A phenylalanine near the N-terminus of the target, the small ribosomal subunit protein uS17, stands out in this binding site: an aromatic ring on a loop, beside a surface built largely of strands. The binder is a nanobody of 120 residues, numbered sequentially along its chain. Nothing here has been tested at the bench, so all structures and binding outcomes are computed predictions.

Target sequence: MTFENRNNRKTLTGKVVSAQKTQKTIIVEVDRYKKHLLYGKRFKKTKRYAVHDEAQVAKVNDMVMIMETRPLSKTKHFRLYQVLSTASDVEKEAK

Starting nanobody: QVQLQESGGGLVQAGGSLRLSCAASGSDSRINLWGWYRQAPGKQRELVAHSYRDYYRYYADSVKGRFTISRDNAKNTVYLQMNSLKPEDTAVYYCNAVIADYDGYDNHYWGQGTQVTVSS

Computed backbone of the complex, before any changes:
Amino acid sequence: MTFENRNNRKTLTGKVVSAQKTQKTIIVEVDRYKKHLLYGKRFKKTKRYAVHDEAQVAKVNDMVMIMETRPLSKTKHFRLYQVLSTASDVEKEAK
Amino acid sequence: QVQLQESGGGLVQAGGSLRLSCAASGSDSRINLWGWYRQAPGKQRELVAHSYRDYYRYYADSVKGRFTISRDNAKNTVYLQMNSLKPEDTAVYYCNAVIADYDGYDNHYWGQGTQVTVSS
């Protein structure tokens, strides 16, 4: 499988937390890791994105990569690019 | 400046095994997504396996059950154990790391590749 991002559009990777199939919209939660300026400790900061899923293939708890697109609405500036894993594809390995 | 270096390629007879390694240097951020890709002569580069965070793994159908991706976060290293190798597995294998910047945008980094040749 090849990446089809030939226009160098930005991608984000995160977890699907809701799916609204009648609106072809999923909500994807993207984890961010920011360094504390003074102490260098990493802390998690989460942001949610409204994402267009034209084929309606993403399900809640899927891990997905999303890609910037022209605005589809005032709040929807991303589309589903790739499903990276489904909940059923999780392999249990030691951390 | 992130740099990736693959190792472990070589020549092996069909049915044999190889283990590829890829080490990252120059990153102080966690690598969320590791990938192994391959490119055979005259073909496009294809995804072989990826490891997302600590739990999520993907394998292309052509390698499922034969290849295993694993990672060692302390060494900033990803591995590909390749068993039951077939001549059709012959390719240059590339590791890929995807590192989110502070705003969460993905940056892709690639290694130089390591040749795997499987003789019949």

At the start, the binder's framework residue Tyr37 rests against that ring, the target's Phe3. In CDR2, His50 contacts target Leu84, and Tyr52 lies on target Thr13 and Met63. CDR3 runs along the target's Lys10 to Thr13 and also reaches Arg32 and Lys34. Each round makes one or two swaps in the best design so far and is compared with it.

## Round 1: D54S/D106N

The D54S/D106N variant's predicted affinity for the target increases. Position 54, in CDR2, has no stable contact as either aspartate or serine. In CDR3, Asn106 does what Asp106 did, pairing backbones with target Thr11, hydrogen bonding to Thr11 and Thr13, and resting on Thr11 and Leu12.

The pose shifts, and binder His50, Tyr56 and Val98 gain contacts with target Gln82, Asp89 and Met65, respectively. Both swaps remove a negative charge, but their effects cannot be separated. Both are carried forward.

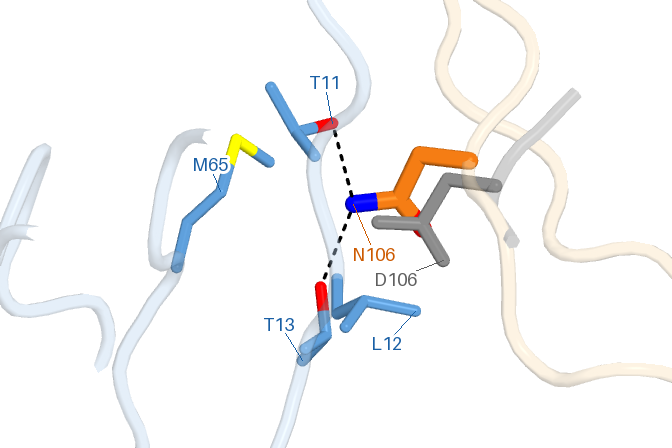
D106N beside target Thr11, Leu12, Thr13 and Met65, with the old side chain gray, the new one orange and target residues blue. The close-ups each come from a single predicted structure, whose polar contacts are dashed; the text follows the consensus of the predictions, so the two can differ.

## Round 2: G104R

The complex formed with G104R is predicted to be looser than that of the best design so far. Gly104, in CDR3, skims target residues 11 to 13 and 30 to 32, whereas arginine only grazes Arg32. The pose moves, and binder Tyr102 loses its hold on target Arg42 while gaining Lys34. The loop may need glycine's small size or flexibility here, and glycine stays.

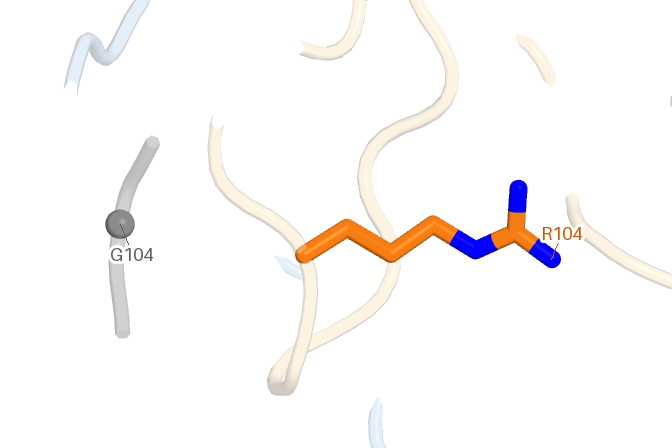
G104R, with the old binder laid onto the new pose and no target residue near enough to draw.

## Round 3: D103Y

The D103Y variant is expected to bind about as well. In CDR3, Asp103 hydrogen bonds through its backbone to target Arg32. Tyr103 instead pairs backbones with target Tyr33, a bond that neighboring Tyr102 gives up. The loop seems to redistribute its contacts without net benefit, and the swap is not kept.

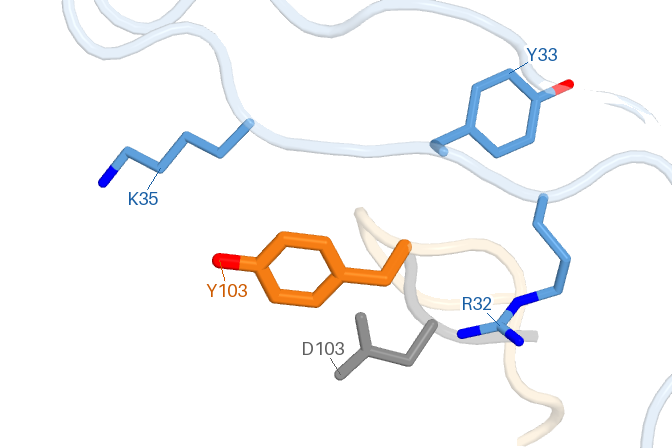
D103Y with target Arg32, Tyr33 and Lys35.

## Round 4: N106E

With N106E included, the binder is predicted to underperform the best design so far. Glutamate keeps asparagine's contacts with target Thr11, Leu12 and Thr13, but the pose shifts and binder Tyr102 comes away from target Tyr33. A longer, charged side chain may satisfy the threonines only by displacing the rest of CDR3. Asn106 remains.

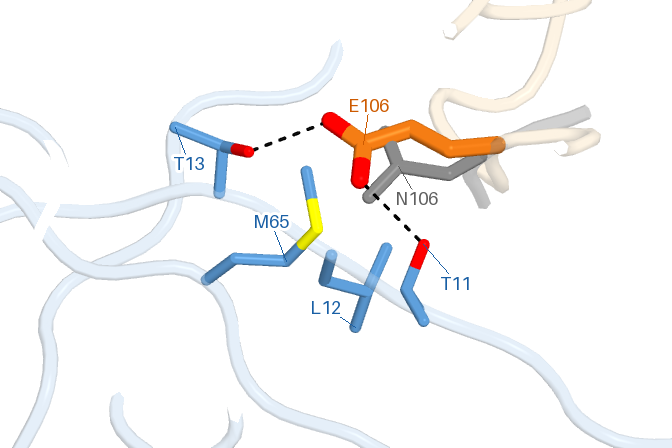
N106E against target Thr11, Leu12, Thr13 and Met65.

## Round 5: L33T

The L33T variant's computed affinity is maintained. The binder's Leu33, in CDR1, sits against target Leu84, which the shorter, more polar threonine hardly reaches. Elsewhere, binder Tyr37 gains a hydrogen bond to target Gln82, while Tyr102 leaves target Tyr33. Gains and losses may cancel, and leucine is retained.

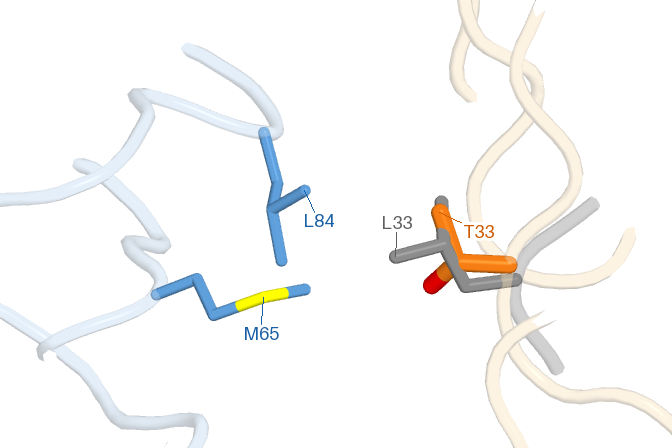
L33T near target Met65 and Leu84.

## Round 6: H108R

The modelled complex bearing H108R is likely tighter than that of the best design so far. His108, in CDR3, hydrogen bonds to target Thr11 and lies against Met65. Arginine trades both for packing on target Phe3. Its long chain and flat, positive guanidinium group suit an aromatic ring, which plausibly explains the gain. H108R is carried forward.

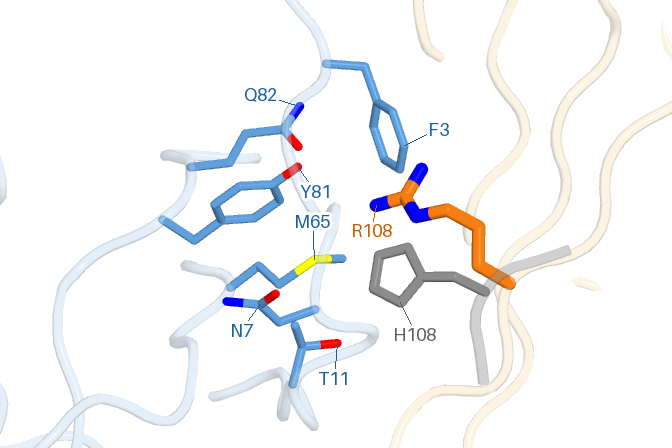
H108R among target Phe3, Asn7, Thr11, Met65, Tyr81 and Gln82.

## Round 7: L33V

The L33V variant is predicted to bind much worse. Valine still touches target Leu84, as leucine did, yet framework residues Arg45 and Leu47 lose their backbone bonds to target Phe3 and Met1. The local contacts do not explain this, especially since similarly sized threonine was tolerated, although that was before Arg108 arrived. Leu33 stays.

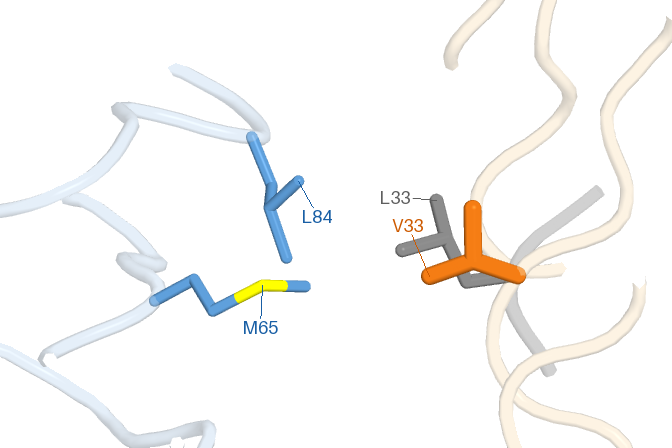
L33V with target Met65 and Leu84.

## Round 8: G104W

A binder carrying G104W is expected to fall far behind the best design so far. Glycine lies lightly against target Thr11, Leu12, Thr13 and Asp31. With tryptophan, no reliable binding pose emerges, so there are no new contacts to interpret. A large ring probably cannot fit where the loop passes so close, and the swap is dropped.

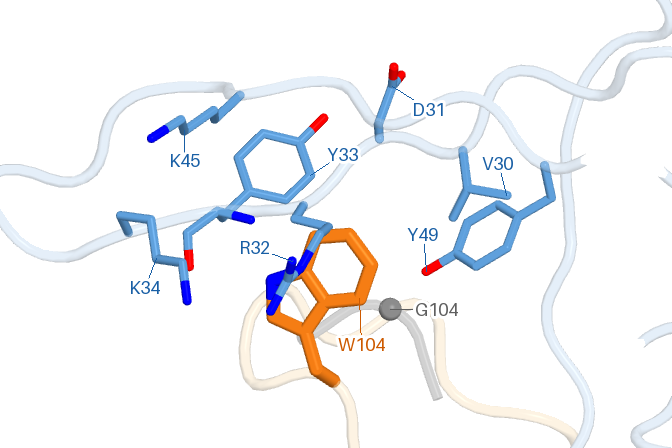
G104W laid onto the earlier design's pose, near target Val30 to Lys34, Lys45 and Tyr49.

## Round 9: V98I

The V98I variant's predicted affinity decreases. Val98, in CDR3, nestles against target Met65, while isoleucine makes no lasting contact despite being larger. Binder His50 also loses its hydrogen bond and packing with target Leu84, and new CDR2 contacts around target Ser85 to Val90 do not make up the difference. The extra carbon may disturb a close fit, so adding hydrophobic bulk need not improve packing. Valine is kept.

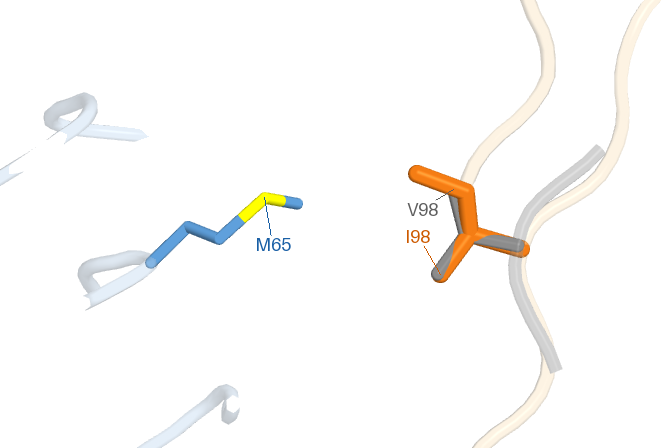
V98I beside target Met65.

## Round 10: Y102D/R108H

With Y102D/R108H, the complex is predicted to be looser than with the best design so far. Tyr102, in CDR3, pairs backbones with target Tyr33, packs on Tyr33 and Arg42, and hydrogen bonds to Arg42. Aspartate only brushes this patch, even though its charge complements the basic residues there. Meanwhile, His108 returns to target Met65, giving up Phe3.

That reversal undoes a predicted gain from round 6, so the loss cannot be assigned to Y102D alone. Neither swap is kept.

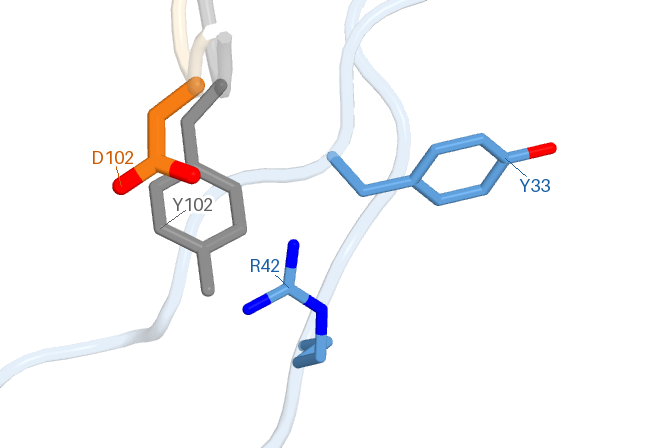
Y102D with target Tyr33 and Arg42.

## Round 11: Y56I/Y102F

The Y56I/Y102F variant binds far worse in the prediction. In CDR2, Ile56 preserves tyrosine's packing on target Ser85 and Val90. Phe102, lacking the hydroxyl, loses the contacts with target Tyr33 and Arg42 and only skirts Arg32 and Lys34. The framework also lets go of contacts with the target's first three residues. The hydroxyl may help position CDR3, but either swap could be responsible, and both are discarded.

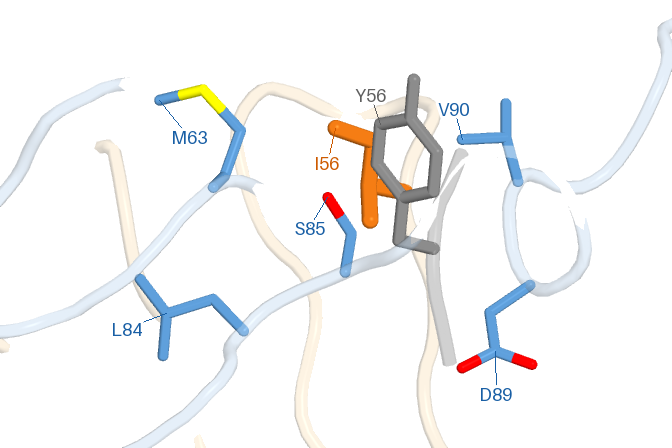
Y56I among target Met63, Leu84, Ser85, Asp89 and Val90.

## Round 12: H50N/Y55N

As long as H50N/Y55N is included, the binder is expected to trail the best design so far. Both positions lie in CDR2. His50 hydrogen bonds to target Gln82 and to the backbone of Leu84, and also packs on Leu84, while the smaller asparagine scarcely reaches either. Asn55 makes more contact than Tyr55 did, resting on target Val90 and pairing backbones with Glu91. Losing the histidine ring may outweigh that gain, though the swaps are not tested apart. Neither is retained.

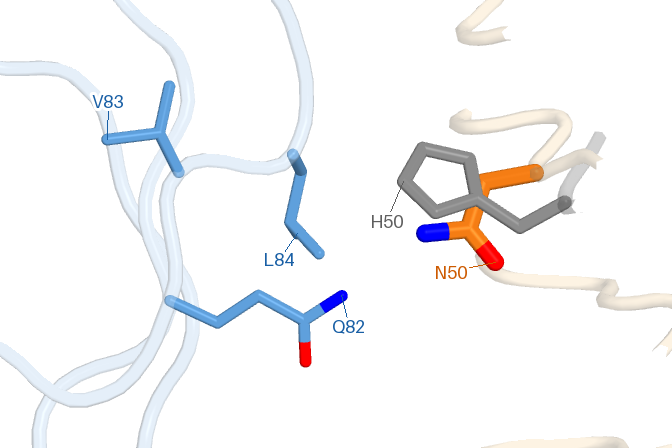
H50N next to target Gln82, Val83 and Leu84.

## Round 13: G104A

The G104A variant's computed affinity drops sharply. Glycine's light contacts with target Thr11 to Thr13 and Asp31 give way to a complex with no dependable pose. Alanine adds just a methyl group, so bulk alone is an incomplete explanation. Taken with arginine and tryptophan, it suggests that CDR3 needs a backbone shape, or a closeness of approach, that glycine permits best. Gly104 stays.

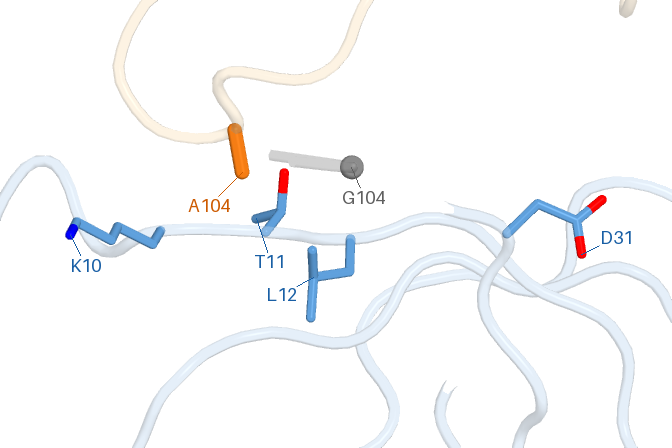
G104A laid onto the earlier design's pose, near target Lys10, Thr11, Leu12 and Asp31.

## Round 14: Y59D

The complex bearing Y59D is predicted to be tighter than that of the best design so far. Neither tyrosine nor aspartate at this CDR2 position holds a contact with the target. Nearby, however, binder Ser54 now packs on target Glu91 and pairs backbones with Lys92, and Tyr55 gains Ser85 as Tyr56 releases Ser85 and Val90. The benefit seems indirect, perhaps from a rearranged fit between CDR2 and the target's C-terminal tail. Y59D is carried forward.

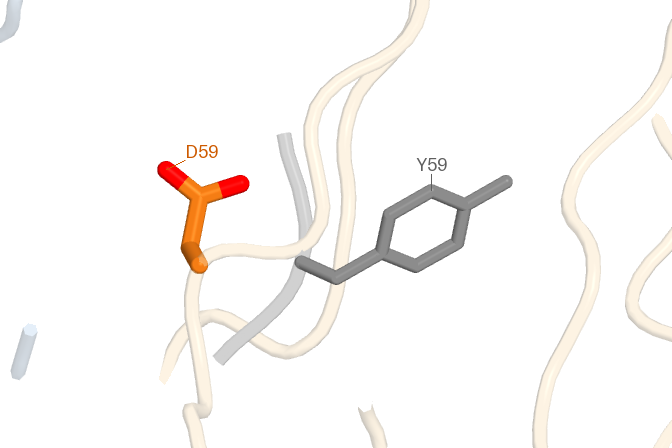
Y59D, with the old binder laid onto the new pose and no target residue within drawing range.

## Round 15: S54N

The S54N variant is predicted to bind about equally well. Like serine, asparagine lies against target Glu91 and pairs backbones with Lys92, and binder Asn73 adds a backbone bond to target Lys95. A main-chain bond can accommodate different side chains, which may explain the tolerance. Ser54 remains.

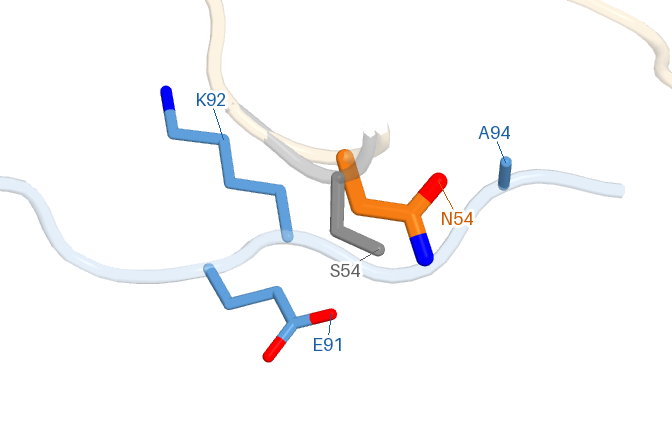
S54N alongside target Glu91, Lys92 and Ala94.

## Round 16: Y105R

With Y105R, the binder is expected to perform far below the best design so far. Tyr105, in CDR3, covers target Lys10 and Leu12. Arginine still touches Lys10 but loses Leu12, and it places a positive charge next to the lysine's own. Framework contacts with target Met1 and Phe3 also disappear. Repulsion and lost hydrophobic packing are plausible causes, and tyrosine is kept.

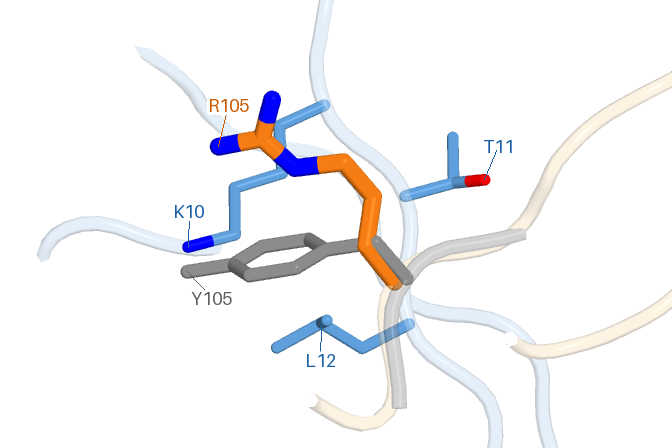
Y105R facing target Lys10, Thr11 and Leu12.

## What the target wants from a binder

The best design overall is that of round 14, carrying D54S/Y59D/D106N/H108R. It is predicted to bind far better than the starting nanobody, with a confidently modelled interface.

Final nanobody: QVQLQESGGGLVQAGGSLRLSCAASGSDSRINLWGWYRQAPGKQRELVAHSYRSYYRYDADSVKGRFTISRDNAKNTVYLQMNSLKPEDTAVYYCNAVIADYDGYNNRYWGQGTQVTVSS

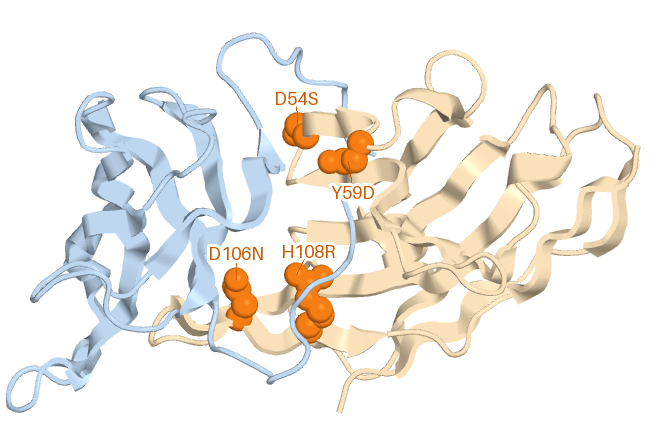
The whole final complex, with the target pale blue, the binder pale orange and side chains that differ from the start as orange spheres.

The predictions favor a binder that surrounds target Phe3 with broad, flat side chains, here Tyr37, Arg108 and Trp110, while framework Arg45 and Leu47 pair backbones with the target's N-terminus. Losing that pairing accompanies several of the largest predicted drops.

In CDR3, they favor glycine at 104, tyrosine at 105 over target Lys10 and Leu12, and asparagine rather than glutamate at 106 against the threonines. Valine at 98 suits target Met65. Tyrosine at 102 appears to suit target Tyr33 and Arg42, though it is only replaced alongside other swaps.

Around target Leu84, the favored design keeps Leu33, His50 and Tyr52. CDR2 meets the target's tail through Ser54 to Arg57, the last forming a salt bridge with target Asp89, with apparently indirect help from Asp59. Positions 54 and 103 tolerate some change. The predictions argue against adding a side chain at 104, a positive charge at 105 beside target Lys10, isoleucine at 98 and valine at 33.